The target was a bacterial addiction module toxin of the HicA family.

Target sequence: MNTKEILRILKREGWKEIRRKGSHVQLKHEDKPGLVTVPHPKRDLPAGTLRSIERQSGLRLRSR

Starting antibody Fv, numbered sequentially along each chain: VH: QVQLQESGPGLVKPSETLSLTCAVSGYSISNMFYSGWIRQPPGKGLEWIGSIYNSGSTYYNPSLKSRVTISVDTSKNQFSLKLSSVTAADTAVYYCAGQPLGKPNSINWGQGTLVTVSS VL: QSVLTQPPSVSAAPGQKVTISCSGSSSNIGKNDVSWYQQLPGTAPKKLIYDSSKRLSGIPDRFSGSKSGTSATLGITGLQTGDEADYYCGTVDGNNVFVFGGGTKLEIK

Predicted structure:
Amino acid sequence: MNTKEILRILKREGWKEIRRKGSHVQLKHEDKPGLVTVPHPKRDLPAGTLRSIERQSGLRLRSR
Amino acid sequence: QVQLQESGPGLVKPSETLSLTCAVSGYSISNMFYSGWIRQPPGKGLEWIGSIYNSGSTYYNPSLKSRVTISVDTSKNQFSLKLSSVTAADTAVYYCAGQPLGKPNSINWGQGTLVTVSS
Amino acid sequence: QSVLTQPPSVSAAPGQKVTISCSGSSSNIGKNDVSWYQQLPGTAPKKLIYDSSKRLSGIPDRFSGSKSGTSATLGITGLQTGDEADYYCGTVDGNNVFVFGGGTKLEIK
Repeated sequence: MNTKEILRILKREGWKEIRRKGSHVQLKHEDKPGLVTVPHPKRDLPAGTLRSIERQSGLRLRSR
Repeated sequence: QVQLQESGPGLVKPSETLSLTCAVSGYSISNMFYSGWIRQPPGKGLEWIGSIYNSGSTYYNPSLKSRVTISVDTSKNQFSLKLSSVTAADTAVYYCAGQPLGKPNSINWGQGTLVTVSS
Repeated sequence: QSVLTQPPSVSAAPGQKVTISCSGSSSNIGKNDVSWYQQLPGTAPKKLIYDSSKRLSGIPDRFSGSKSGTSATLGITGLQTGDEADYYCGTVDGNNVFVFGGGTKLEIK
């Protein structure tokens, strides 16, 4: 799964980009504590990075 | 048309566990972004208790000192609250609430249920 | 006491306007969006405003929200008796909790 698709899903679910730090996009959601950080652009995320994004976002992004 | 309805005992003895369920109808709980609990002591304001998200991650209000467990039962299309070691300070109307996936500004509330903690 | 401060009550006549303030800090309103909730007597709350200034579907445009710095404001114009309710602001505080303001009772004279 590439980071463009992940950002699209996050924004669809109400996550808003608040800043970019280098190659990292940071997002917030008004109904979930914490930040999501996405290394962008990337075509292939390591499995550990994808799991981190799932924990941060509260979304299942795999096995769908 | 998501509908949420709280159920559980209206009276709980001090030191016991308050246990509530929220039945979800008109929608699959597997497709919720989050499912959560809010309470309101009589005549007072709203207090967030905690939420369980689509991923299974949970976040709890630190003021409840880890007395809280929120869980999902997909086979019954329900989620639940357990609050351990209750005192009179836990007397409140308890609301369940949730937000469907794909509808980030759509929150649905149950009608609320009063739980009284008394000997 | 809530970390989000609201006036305990406001009042106005039908047809008038009011604002309801929500004062927070850099750990909450200063870096996070604000939501607003209406609680009619004897009912569950309902969300009116999300993303600090956007109305949910079905909410009349006489309800408005804004934020500046560490404060947020709910505005209600063309007041109707059916607007008599408690109003709460809500936001994330730090990275760990949702918080609600203490609530503001709107009385229509």

All structures and binding outcomes here were computed predictions, and none was measured experimentally.

The first mutant was heavy p.Phe33Val, in CDR-H1, where the phenylalanine had rested against target His29 and Leu59. The predicted effect was positive, and this mutant became the parent, the design on which further replacements were made. The pose shifted, bringing valine against target Lys32 and Gly58 and heavy Trp48 against target Pro33. The smaller side chain probably let the antibody settle differently.

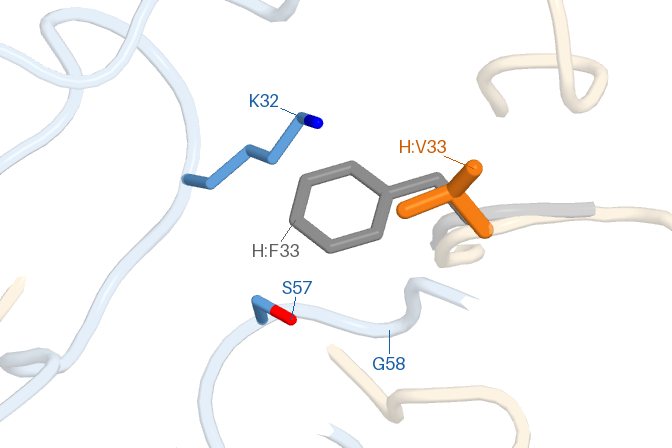
Heavy p.Phe33Val, with the old binder laid onto the new pose, the old side chain gray, the new one orange, and target Lys32, Ser57 and Gly58 blue. Here and below, any dashes link polar atoms that lie close in one sampled model; some don't hold up in repeat predictions, and the text doesn't count them.

Heavy p.Ser57Gln lengthened a CDR-H2 residue that had only grazed target Arg55. It was predicted to destabilize the complex and was dropped. Glutamine packed against that arginine, but heavy Ser51 and Tyr53 lost their packing on target Pro33, which may have outweighed the gain.

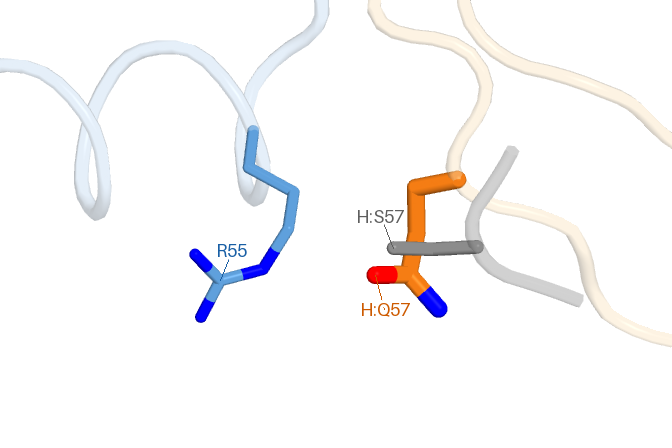
Heavy p.Ser57Gln beside target Arg55.

Heavy p.Ile107Val shortened a CDR-H3 side chain that had leaned on target Asp31. The predicted effect was strongly negative, and the parent was kept. The mutant could not be placed reliably on the target, so there were no contacts to explain why so small a change mattered in this parent.

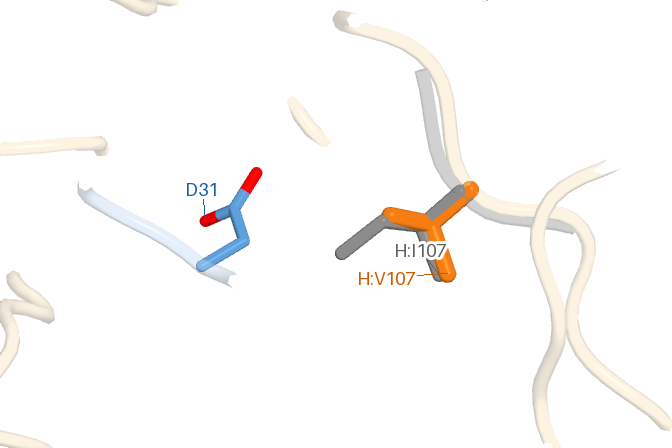
Heavy p.Ile107Val laid onto the parent's pose, with target Asp31.

Light p.Phe98Arg put a positive charge in CDR-L3, where the ring had lain against target Glu30 and Asp31. The replacement was predicted to destabilize the complex and was not retained. Arginine formed a salt bridge with target Asp31 but did not pack on Glu30, and light Val92 and Asp93 lost contacts with target Lys28. The charge pair apparently did not repay those losses.

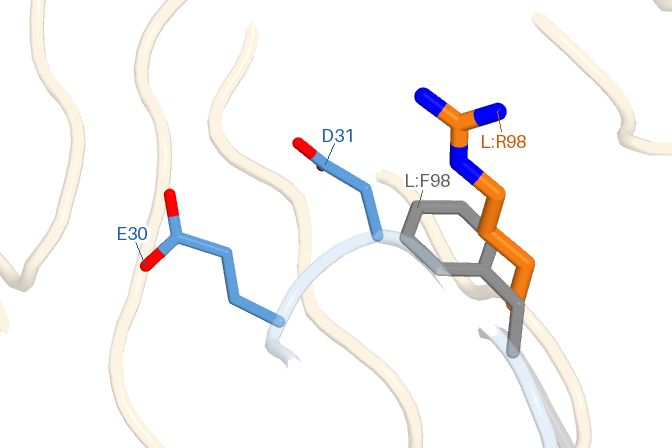
Light p.Phe98Arg with target Glu30 and Asp31.

Heavy p.Asn54Gln extended a CDR-H2 residue that had packed on target Gly58 and hydrogen-bonded to its backbone. This mutant was predicted to stabilize the complex and became the parent. Glutamine itself only brushed target Gly58 and Arg60. The benefit probably arose elsewhere: heavy Ser57 gained a hydrogen bond to the backbone of target Arg55, heavy Val33 met target Leu59, and heavy Gln99 packed against target Lys32.

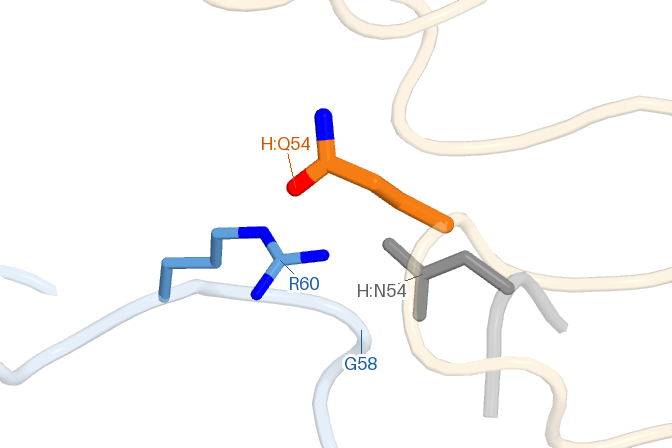
Heavy p.Asn54Gln near target Gly58 and Arg60.

Heavy p.Ser55Leu replaced a CDR-H2 serine that had touched target Arg55 and hydrogen-bonded to its backbone. The predicted effect was about neutral, so serine stayed. Leucine lay against target Glu54 and Arg60 instead, suggesting a roughly even trade of a hydrogen bond for nonpolar contact.

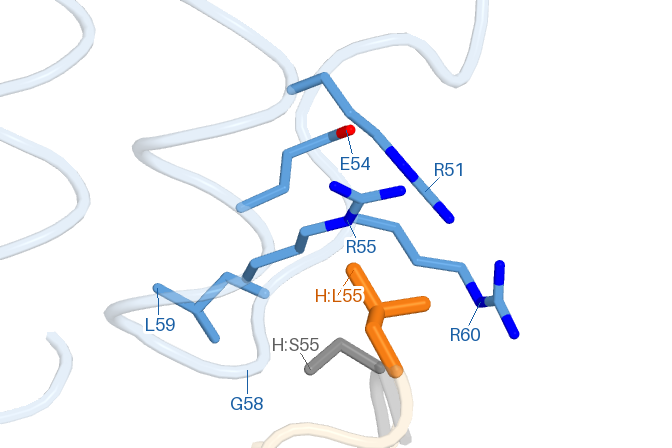
Heavy p.Ser55Leu among target Arg51, Glu54, Arg55, Gly58, Leu59 and Arg60.

In CDR-H3, heavy p.Gln99Leu changed a residue that had both packed against and hydrogen-bonded to target Lys32. It was predicted to destabilize the complex greatly and was discarded. No dependable pose emerged. A leucine side chain cannot accept a hydrogen bond, which may have left the lysine's charged tip poorly accommodated.

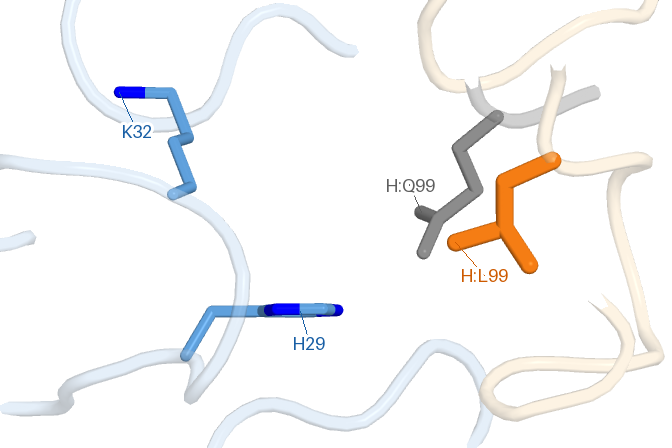
Heavy p.Gln99Leu with target His29 and Lys32.

Light p.Tyr50Ile altered a framework residue in marginal contact with target Glu30. The predicted effect was large and negative, leaving the parent in place. The binding pose became uncertain. So faint a contact did not explain the result, although the ring might have supported neighboring loops.

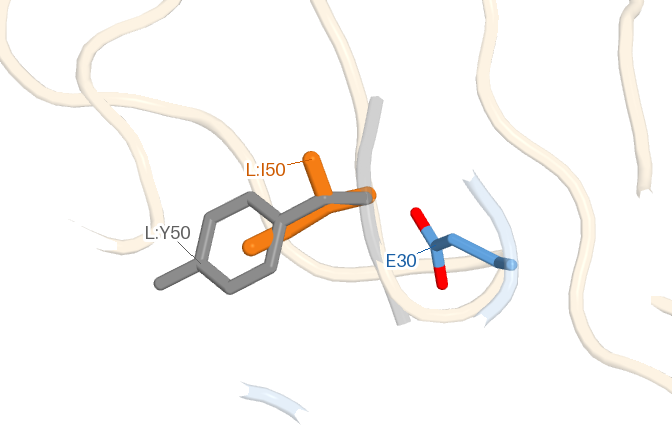
Light p.Tyr50Ile near target Glu30.

Light p.Phe98Leu exchanged the ring lying on target Glu30 and Asp31 for a branched aliphatic group. Strong destabilization was predicted, and phenylalanine stayed. Leucine kept only the contact with target Asp31, while light Asp33 stopped packing on target Lys16. Hydrophobic character alone seemed insufficient at this position.

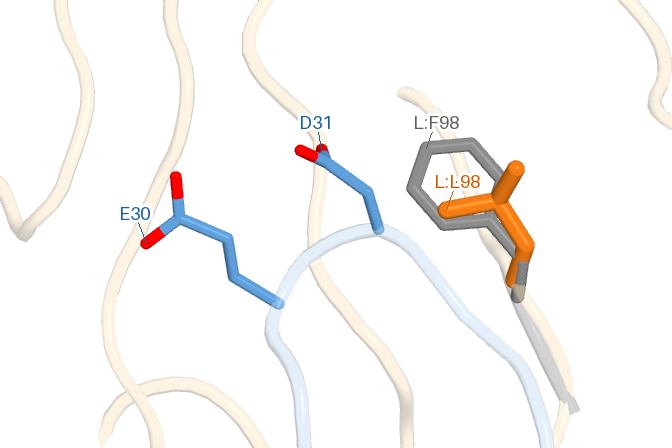
Light p.Phe98Leu with target Glu30 and Asp31.

Heavy p.Ile107Val was tried again, now alongside heavy Gln54, with the isoleucine still resting on target Asp31. Its predicted effect was strongly negative here too, and it was set aside. Once more there was no trustworthy pose from which to read a cause.

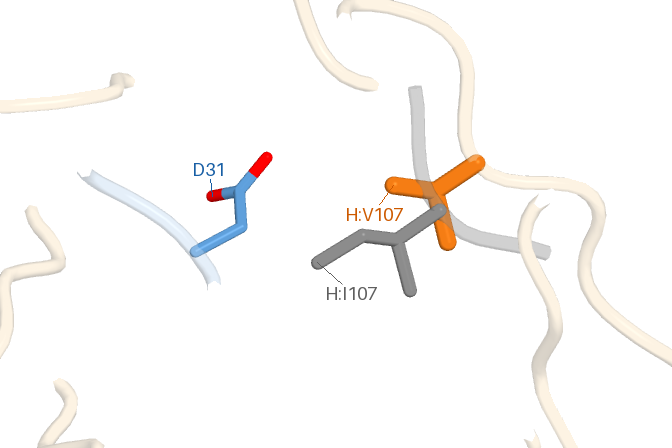
Heavy p.Ile107Val beside target Asp31.

Heavy p.Tyr53His changed a CDR-H2 residue that had spanned target Lys32, Ser57 and Gly58 and hydrogen-bonded to the backbone of target Pro33. The mutant was predicted to destabilize the complex severely and was not kept. Its placement on the target was unresolved. The shorter histidine probably could not bridge the target's loop and neighboring helix as tyrosine had.

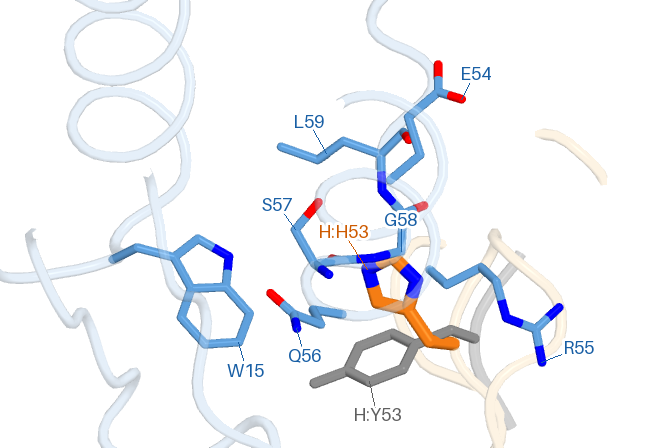
Heavy p.Tyr53His laid onto the parent's pose, with target Trp15 and Glu54 through Leu59.

Heavy p.Ser51Tyr enlarged a CDR-H2 residue that had just reached target Pro33. The parent was retained, because the predicted effect was strongly negative. No credible pose was found, possibly because a bulky ring had no room so near the target loop.

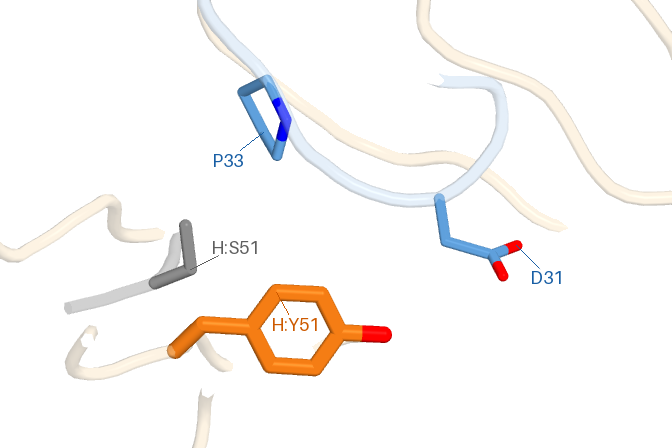
Heavy p.Ser51Tyr with target Asp31 and Pro33.

Light p.Asn32Val replaced a CDR-L1 asparagine that had packed on target Lys28 and hydrogen-bonded to the backbone of target His29. The predicted effect was positive, making this the new parent. Valine sat against target Lys28 and Glu30. That glutamate gained a hydrogen bond from light Ser35 and lost its salt bridge to light Lys47. Charged residues have nonpolar stems, and valine plausibly suited those surfaces.

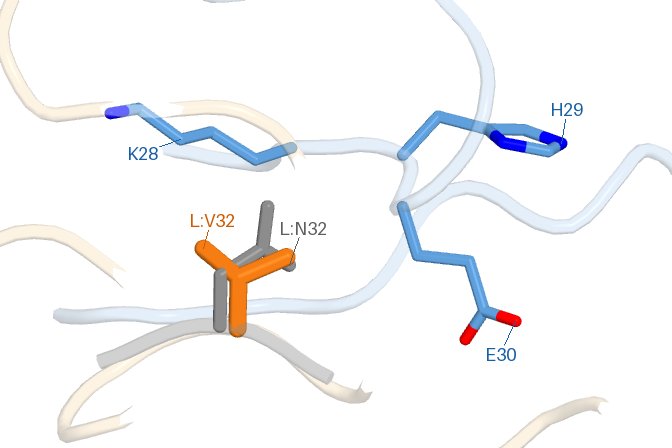
Light p.Asn32Val with target Lys28, His29 and Glu30.

Light p.Lys31Leu removed a CDR-L1 positive charge that had sat near the like-charged target Arg19. Predicted stability was essentially unchanged, and the parent stood. Leucine only skimmed target Ile18 and Arg19. Any repulsion had probably been weak, and little packing was added.

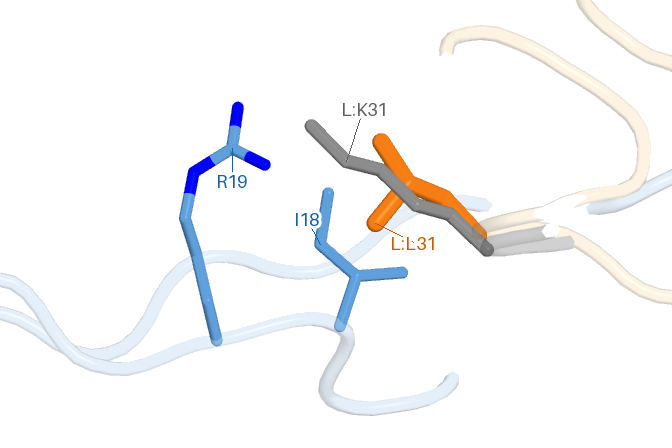
Light p.Lys31Leu near target Ile18 and Arg19.

Heavy p.Tyr34Ala + light p.Phe98Ile replaced two aromatic residues together. The CDR-H1 tyrosine had touched target Lys32 and Pro33, and the phenylalanine target Glu30 and Asp31. The pair was predicted to stabilize the complex and was carried forward. Alanine kept contact with target Lys32, while isoleucine covered target Asp31, Lys32 and Pro33. Heavy Val33, Ser51 and Tyr53 gained packing, although heavy Gln99 lost its hydrogen bond to target Lys32. Removing both rings may have let the target loop sit more snugly between the chains. Neither replacement was tested alone, so the contrast with light p.Phe98Leu could have reflected isoleucine's shape, the alanine, or both.

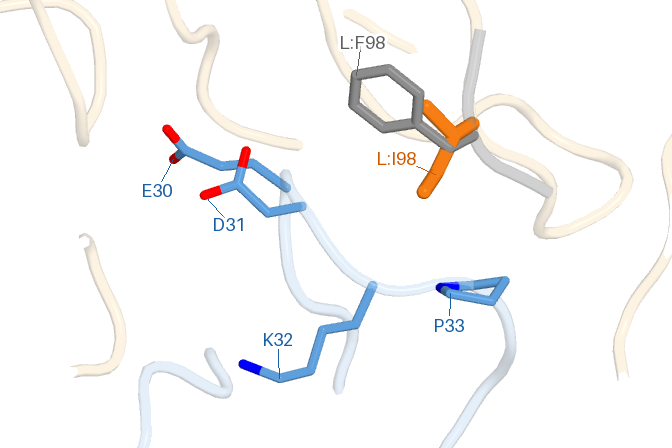
Light p.Phe98Ile in the double mutant, with target Glu30, Asp31, Lys32 and Pro33.

Light p.Lys31Leu was repeated on this parent, where the lysine still lay close to target Arg19. The predicted effect was again neutral, and lysine remained. Leucine made only glancing contact with target Ile18 and Arg19, consistent with a peripheral position.

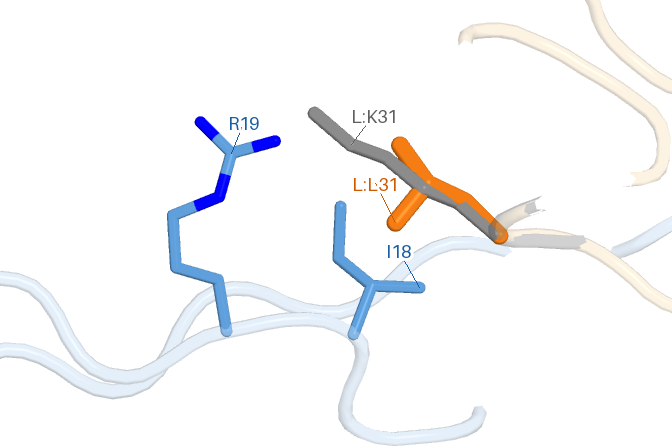
Light p.Lys31Leu beside target Ile18 and Arg19.

Heavy p.Ile107Val was also made on this parent, whose isoleucine packed against target Asp31. This time no appreciable change was predicted, and the parent was kept. Valine preserved the contact. The extra carbon of isoleucine therefore seemed to matter only in some surroundings, and the intervening replacements may have secured the loop enough to tolerate its loss.

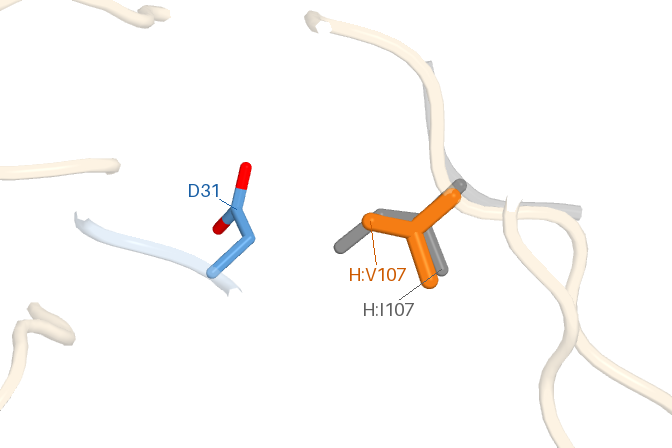
Heavy p.Ile107Val with target Asp31.

The best design overall carried heavy p.Phe33Val + p.Tyr34Ala + p.Asn54Gln and light p.Asn32Val + p.Phe98Ile. Their combined predicted effect relative to the start was strongly positive, and the interface was modelled with confidence.

Final sequence: VH: QVQLQESGPGLVKPSETLSLTCAVSGYSISNMVASGWIRQPPGKGLEWIGSIYQSGSTYYNPSLKSRVTISVDTSKNQFSLKLSSVTAADTAVYYCAGQPLGKPNSINWGQGTLVTVSS VL: QSVLTQPPSVSAAPGQKVTISCSGSSSNIGKVDVSWYQQLPGTAPKKLIYDSSKRLSGIPDRFSGSKSGTSATLGITGLQTGDEADYYCGTVDGNNVIVFGGGTKLEIK

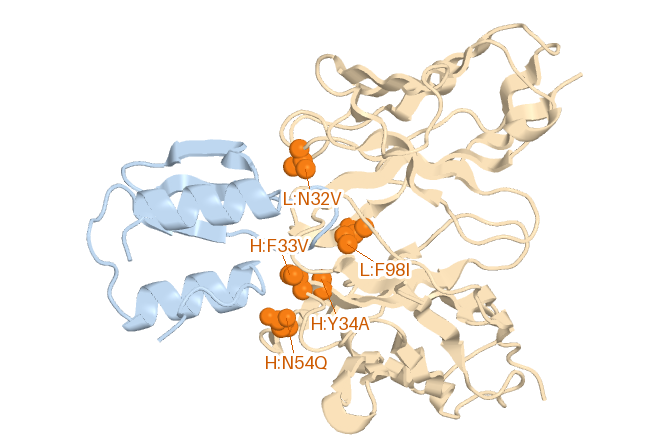
The whole final complex, with the target pale blue, the binder pale orange, and side chains that differ from the start as orange spheres.

The predictions favored a binder that held the target's Lys28 to Gly34 stretch between both chains. Compact nonpolar side chains suited this surface: valine at heavy 33 and light 32, and heavy Ala34 paired with light Ile98. Heavy Trp48 and Tyr53 supplied aromatic packing at target Pro33, while heavy Gln99 offered a polar neighbor to target Lys32. Around this core, light Asp33 and Asp51 formed salt bridges with target Lys16, and light Lys47 with target Asp31. Heavy Ser55 and Ser57 hydrogen-bonded to the backbone of target Arg55, and heavy Gln54 to target Arg60.

The predictions disfavored added bulk at heavy 51 and 57, leucine at heavy 99, smaller substitutes for heavy Tyr53 and light Tyr50, and arginine or leucine as lone replacements at light 98. Isoleucine was the safer residue at heavy 107, since valine was tolerated only in the best design. Leucine at heavy 55 or light 31 brought no predicted gain, suggesting that hydrophobicity helped where its shape fitted the central loop and added little at the edges.